The binder covers a largely helical face of its target, a response regulator receiver domain-containing protein from Bacteroidota. Phenylalanine and leucine side chains form a hydrophobic patch there, bordered by polar and charged residues and an adjoining loop. The binder, a 67-residue minibinder, lays two helices across this surface.

Target sequence: MKVLIAEDETLLLKLLTDKFQKEDFEVIACPDGFSAIEMYDKEFPDIVITDLQMPFSNGFELIFHIRNTRESSTPIIVLSNTNIESKIITSLELGASDFIEKPFRLNELIMRVRRLINVSLVRH

Starting binder sequence: SNETYAEKISRFLDPDQIFFKKRAKELKKLKAAGKKSGAGLKKYLARKASVQNEIKARKEVKMKALQ

Predicted starting complex, target first:
Amino acid sequence: MKVLIAEDETLLLKLLTDKFQKEDFEVIACPDGFSAIEMYDKEFPDIVITDLQMPFSNGFELIFHIRNTRESSTPIIVLSNTNIESKIITSLELGASDFIEKPFRLNELIMRVRRLINVSLVRH
Amino acid sequence: SNETYAEKISRFLDPDQIFFKKRAKELKKLKAAGKKSGAGLKKYLARKASVQNEIKARKEVKMKALQ
Repeated sequence: MKVLIAEDETLLLKLLTDKFQKEDFEVIACPDGFSAIEMYDKEFPDIVITDLQMPFSNGFELIFHIRNTRESSTPIIVLSNTNIESKIITSLELGASDFIEKPFRLNELIMRVRRLINVSLVRH
Repeated sequence: SNETYAEKISRFLDPDQIFFKKRAKELKKLKAAGKKSGAGLKKYLARKASVQNEIKARKEVKMKALQ
């Protein structure tokens, strides 16, 4: 299973990378939205985890790219430290599969990832 | 509870939220119409390509502003 993680906070990106590798995921770690879009197109991950607020190319653009440009149903989990309801609603309307507010428990994130991947596999 | 000043500014000053939401809604309508006719499909594909050009131009402006 291949997970793409788009997160500009270096410590959090490393913590997520280490956790998912311990859970036997191949991890594609992206520190910004430009690299995340490029690597999505190159690697075709089974799931995407993205922060909404990244420099230059925020999470809205990444969601739009996956859903509209590539027309892909790849599961997308949004991580956010904002309480702003309109941004949450917009991410879901653009096609995010789930939203998790920071701070979050790593084991909860893992469980939500496994649920979304399992639902995707069953729908065939 | 009361919305802070920073929260109010974020809600009104996020142009990427507005930009992508509007284009996503437009493309969804055109895609649905494109499933019904060849003329609709051409229109959808043409608008999809032009949206990519808008995104590219927008990124170029952002990159120049940061240099």

All structures and binding effects here are computed, and would need experiments to confirm them. Every mutation is in the binder, and each mutant is built on and compared with the running best, initially the starting design.

## Mutant 1

Q: Binder K29 has no steady target contact, while K59 rests against target F34 and forms a salt bridge with E61. Does K29A + K59H leave predicted binding increased, decreased or unchanged?

A: Increased, and both mutations enter the running best. H59 lies against target E61 and hydrogen-bonds to it, while A29 makes no lasting contact. Histidine may fit this acidic spot well, but neither mutation is tested alone.

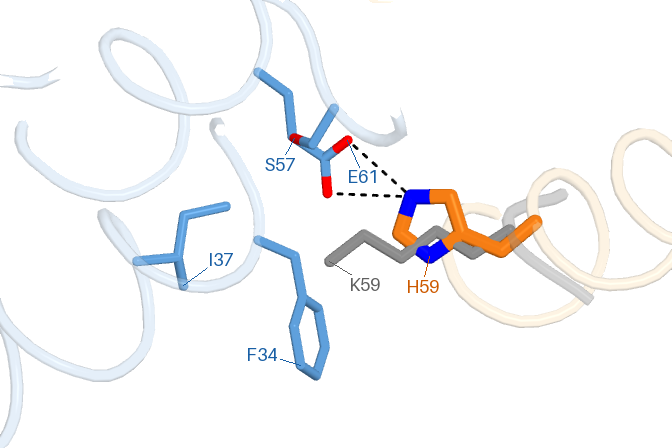
K59H near target F34, S57 and E61, with the old side chain gray, the new one orange and target residues blue. Each close-up shows one of several predicted models, with close polar atoms joined by dashes; the text counts only contacts that most of the models share.

## Mutant 2

Q: Binder Q17 touches target F60, K87 and T90 and hydrogen-bonds to T90 and to the side chain and backbone of S86. Binder L27 touches target F64. Evaluate Q17E + L27I: better, worse or equivalent predicted binder?

A: Worse. I27 still meets F64. E17 forms a salt bridge with K87 but loses the S86 bonds, and binder D14 loses its own bridge to K87. Glutamate lacks glutamine's hydrogen-bond donor, which may contribute.

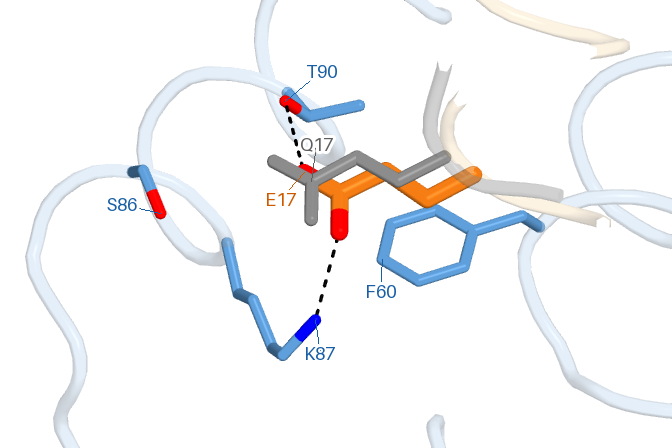
Q17E among target F60, S86, K87 and T90.

## Mutant 3

Q: Binder R11 has no stable contact, and Q17 hydrogen-bonds to target S86 and T90. Is predicted binding lower or higher after R11E + Q17S?

A: Much lower. E11 touches S86, while S17 keeps target F60 and T90 but loses S86 and K87. Serine is probably too short to span the site, although R11E may share the blame.

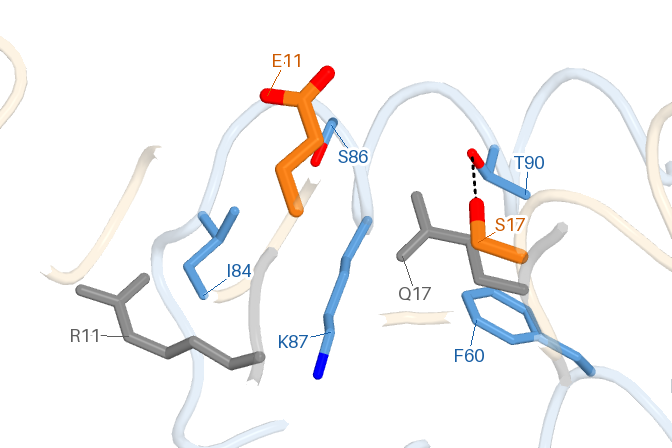
R11E and Q17S with target F60, I84, S86, K87 and T90.

## Mutant 4

Q: Neither binder S1, at the N-terminus, nor A39, in helix 2, steadily contacts the target. Classify predicted binding after S1N + A39E as increased, decreased or unchanged.

A: Greatly increased, and both mutations are carried forward. Neither new residue engages the target, but binder Y5 now hydrogen-bonds to the backbone of target Q53, and binder Y5 and K8 settle against target P55. The contacts do not explain how the mutations bring this about.

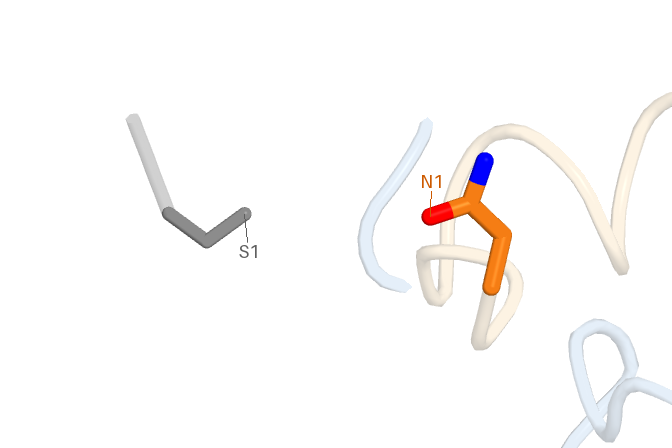
S1N, with the old binder laid onto the new pose and no target residue near enough to draw.

## Mutant 5

Q: Binder F20 nestles among target F60, E61, F64 and L94, and binder L27 touches F64. Evaluate F20W + L27P: better, worse or equivalent predicted binder?

A: Far worse. The mutant cannot be placed reliably on the target, so its contacts are unknown. Proline may disrupt helix 1, tryptophan may be too bulky for the patch, or both.

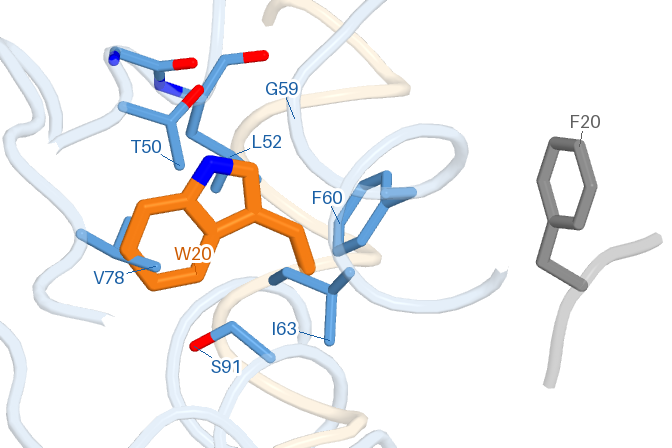
F20W laid onto the earlier design's pose, with target residues including L52, F60, I63 and S91.

## Mutant 6

Q: Binder Q17 now hydrogen-bonds to target K87 as well as S86 and T90. Is predicted binding lower or higher after Q17E alone?

A: Lower. E17 forms a salt bridge with K87 and keeps T90, but loses S86. Binder Y5 and K8 also lose contacts with the target loop. In this design, the new charge pair apparently fails to repay those losses.

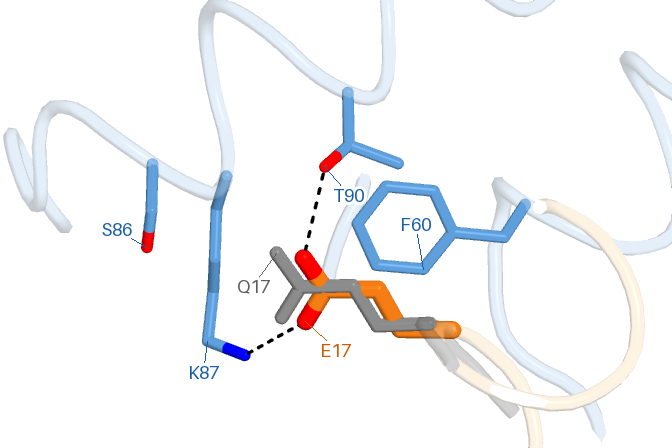
Q17E beside target F60, S86, K87 and T90.

## Mutant 7

Q: Binder Q17 bonds to target S86, K87 and T90, while binder H59 touches target F34 and hydrogen-bonds to E61. Classify predicted binding after Q17E + H59F as increased, decreased or unchanged.

A: Greatly decreased. The binder shifts, E17 again loses S86, and F59 retains only F34. The drop exceeds that of Q17E alone, suggesting an added cost from phenylalanine, which cannot hydrogen-bond to E61.

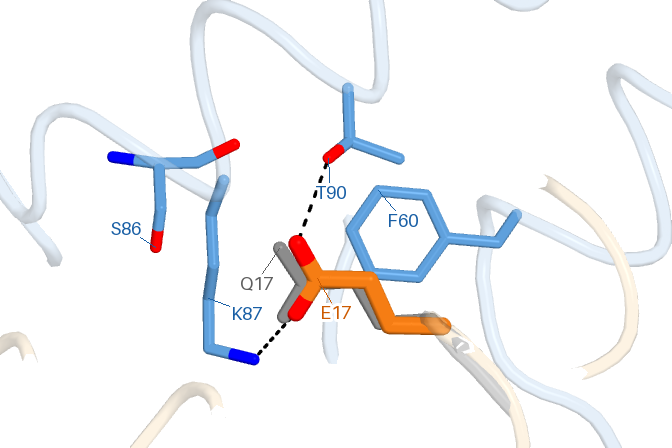
The Q17E site with target F60, S86, K87 and T90.

## Mutant 8

Q: Binder Y5 touches target P55 and bonds to the Q53 backbone, while binder A49, in helix 2, has no steady contact. Evaluate Y5K + A49E: better, worse or equivalent predicted binder?

A: Far worse. Neither new residue holds the target, and binder L13 and K62 lose contacts with target Q53 and F56, respectively. Losing tyrosine's grip on the loop is a plausible cause, though this pair does not isolate it.

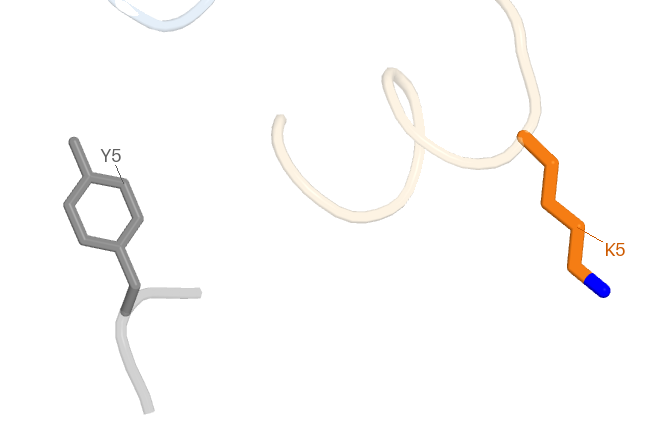
Y5K, with the old binder superimposed on the new pose and no target residue within drawing range.

## Mutant 9

Q: Binder P15 sits in helix 1 without a lasting target contact. Is predicted binding lower or higher after P15E?

A: Higher, so P15E joins the running best. E15 makes no steady contact either. Binder L13 gains target L52 and binder M63 gains target F56, while Y5 and K8 loosen their hold on the loop. Replacing proline may let the helix adopt a more regular shape.

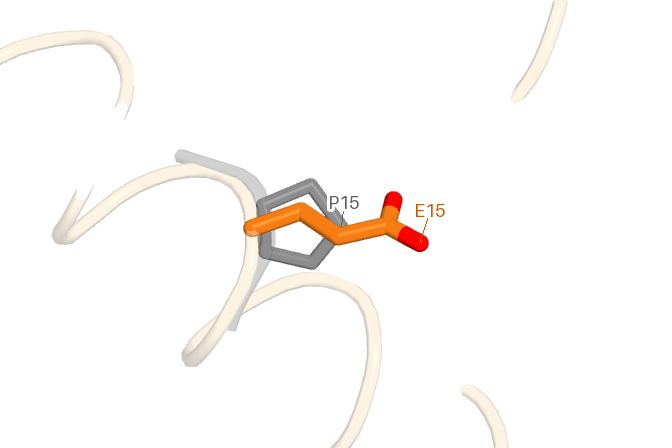
P15E, with no target residue close enough to show.

## Mutant 10

Q: Binder Q17 still bonds to target S86, K87 and T90, and binder M63 lies against target F56. Classify predicted binding after Q17E + M63E as increased, decreased or unchanged.

A: Essentially unchanged, and the running best stands. E63 keeps the F56 contact. This time E17 bridges to K87 while retaining a hydrogen bond to S86, which may explain why glutamate is tolerated here.

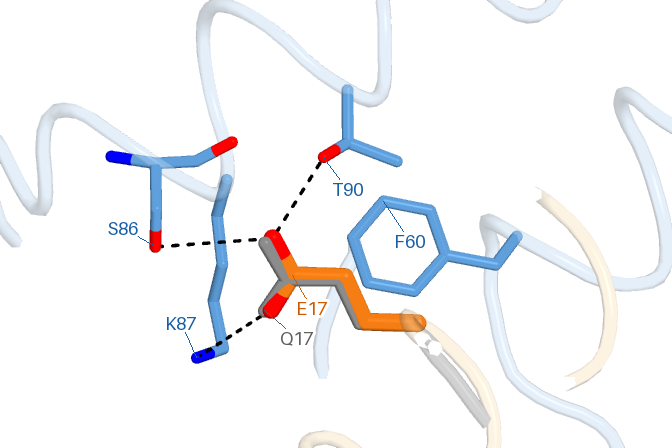
Q17E surrounded by target F60, S86, K87 and T90.

## Mutant 11

Q: Binder Q17 has the same partners, and H59 contacts target F34 and E61. Evaluate Q17E + H59K: better, worse or equivalent predicted binder?

A: About equivalent, and neither mutation is kept. E17 again holds target S86, while K59 forms a salt bridge with E61 and a hydrogen bond with target S57. Lysine and histidine both seem able to satisfy E61, which cautions against crediting the first mutant's gain to histidine alone.

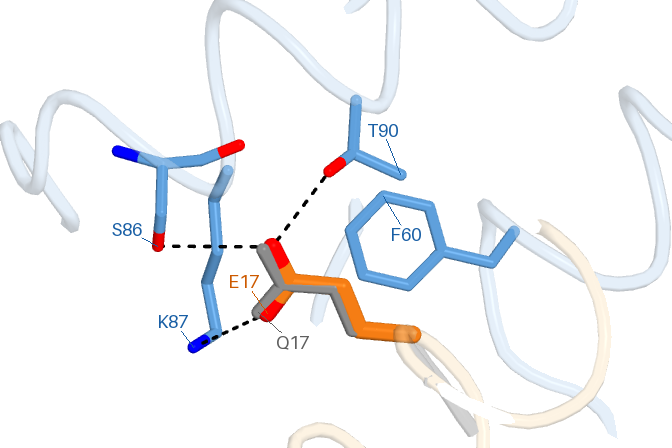
Q17E facing target F60, S86, K87 and T90.

## Mutant 12

Q: Binder Y5 now only grazes target P55 and F56, while binder F20 sits among target F60, E61, F64 and L94. Is predicted binding lower or higher after Y5L + F20H?

A: Lower. L5 has no stable contact, and H20 keeps the same neighbours. The more polar histidine ring probably suits the hydrophobic patch less well, but Y5L could also contribute.

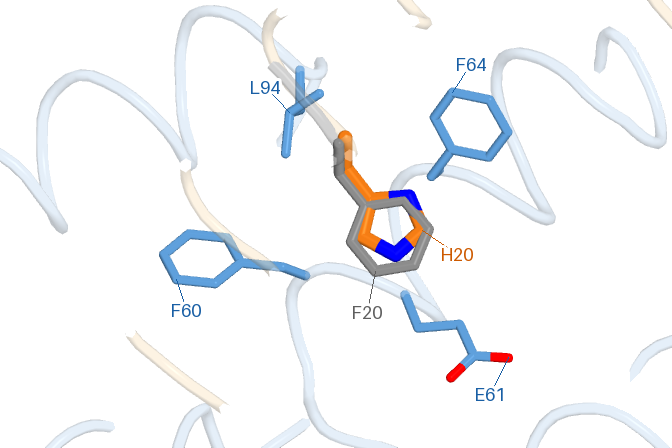
F20H among target F60, E61, F64 and L94.

## Mutant 13

Q: Binder R23, in helix 1, leans on target F64. Classify the predicted effect of R23Q on binding as increased, decreased or unchanged.

A: Essentially unchanged, so arginine stays. Q23 also touches F64, suggesting that this contact needs no positive charge.

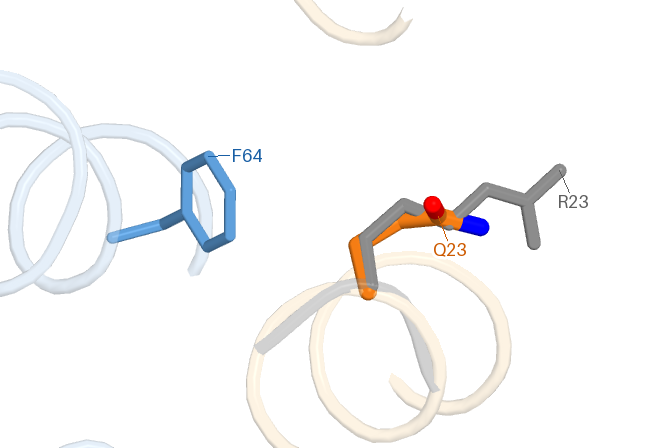
R23Q next to target F64.

## Mutant 14

Q: Binder F20 contacts target F60, E61, F64 and L94. Evaluate F20Y: better, worse or equivalent predicted binder?

A: About equivalent, and phenylalanine is retained. Y20 meets the same residues. The shared six-membered ring probably does the work, with the hydroxyl adding little benefit or cost.

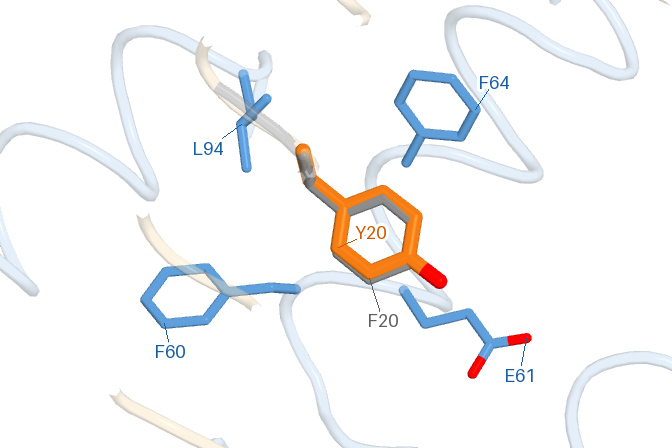
F20Y with target F60, E61, F64 and L94.

## Mutant 15

Q: Binder A49 makes no steady target contact. Is predicted binding lower or higher after A49E alone?

A: Neither; it is essentially the same, and alanine stays. E49 does not engage the target either. This points toward Y5K as the cause of the drop in mutant 8, although the running best has since gained P15E.

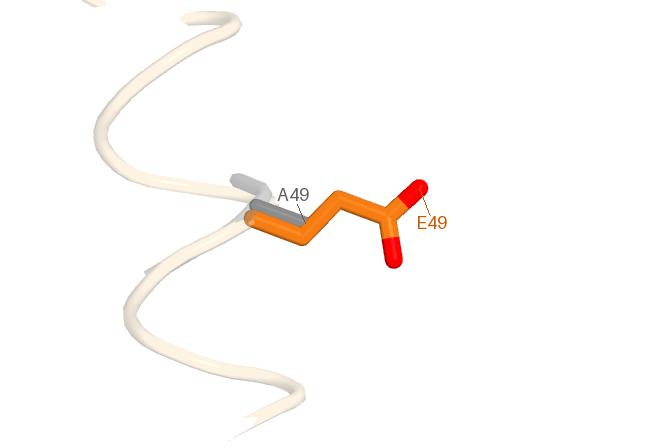
A49E, with no target residue near enough to appear.

## Mutant 16

Q: Binder R23 touches target F64, and binder L66, near the end of helix 2, touches target F56. Classify predicted binding after R23L + L66V as increased, decreased or unchanged.

A: Essentially unchanged, and neither mutation is adopted. Both contacts survive, and binder F12 also reaches F56. These aromatic surfaces appear to accept more than one side-chain shape.

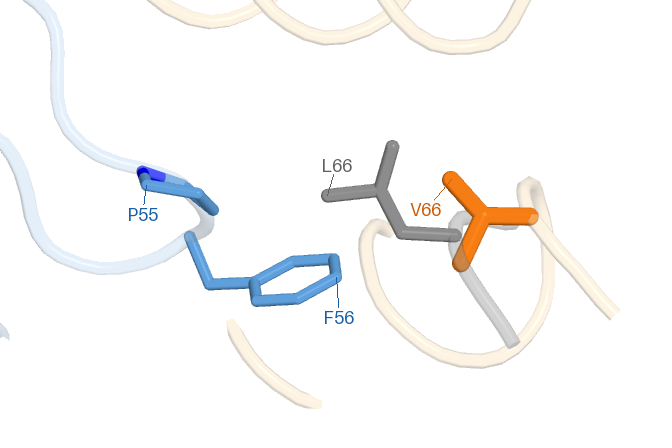
L66V beside target P55 and F56.

## The overall best design

The overall best is mutant 9, which carries S1N + P15E + K29A + A39E + K59H. It is predicted to bind far better than the starting design, and its interface is modelled with confidence.

Final binder sequence: NNETYAEKISRFLDEDQIFFKKRAKELKALKAAGKKSGEGLKKYLARKASVQNEIKARHEVKMKALQ

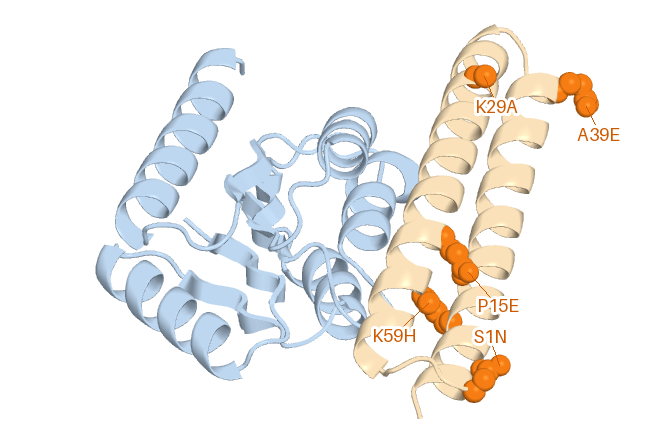
The whole final complex, with the target pale blue, the binder pale orange and side chains that differ from the start as orange spheres.

## What this target wants

The predictions favor phenylalanine or tyrosine at binder position 20, against target F60, F64 and L94. Binder A24, L27, V51 and I55 add hydrophobic cover around F64, while position 23 accepts arginine, glutamine or leucine. Along the target loop from L52 to F56, binder I9, L13, M63 and L66 extend the packing.

Around this core, they favor glutamine at binder position 17, bonded to target S86, K87 and T90, and histidine or lysine at position 59, facing target E61. Binder D14 pairs with target K87, binder K21 with target E93, and binder K31 and K48 with target E71. Positions without direct contact also matter, as the predicted gains from S1N + A39E and P15E show.

The predictions argue against proline in helix 1 and against losing the bond from position 17 to target S86; glutamate there breaks even only in mutants that keep it. Serine at 17, histidine or tryptophan at 20, phenylalanine at 59 and lysine at 5 also look best avoided, though each is tested only alongside another mutation.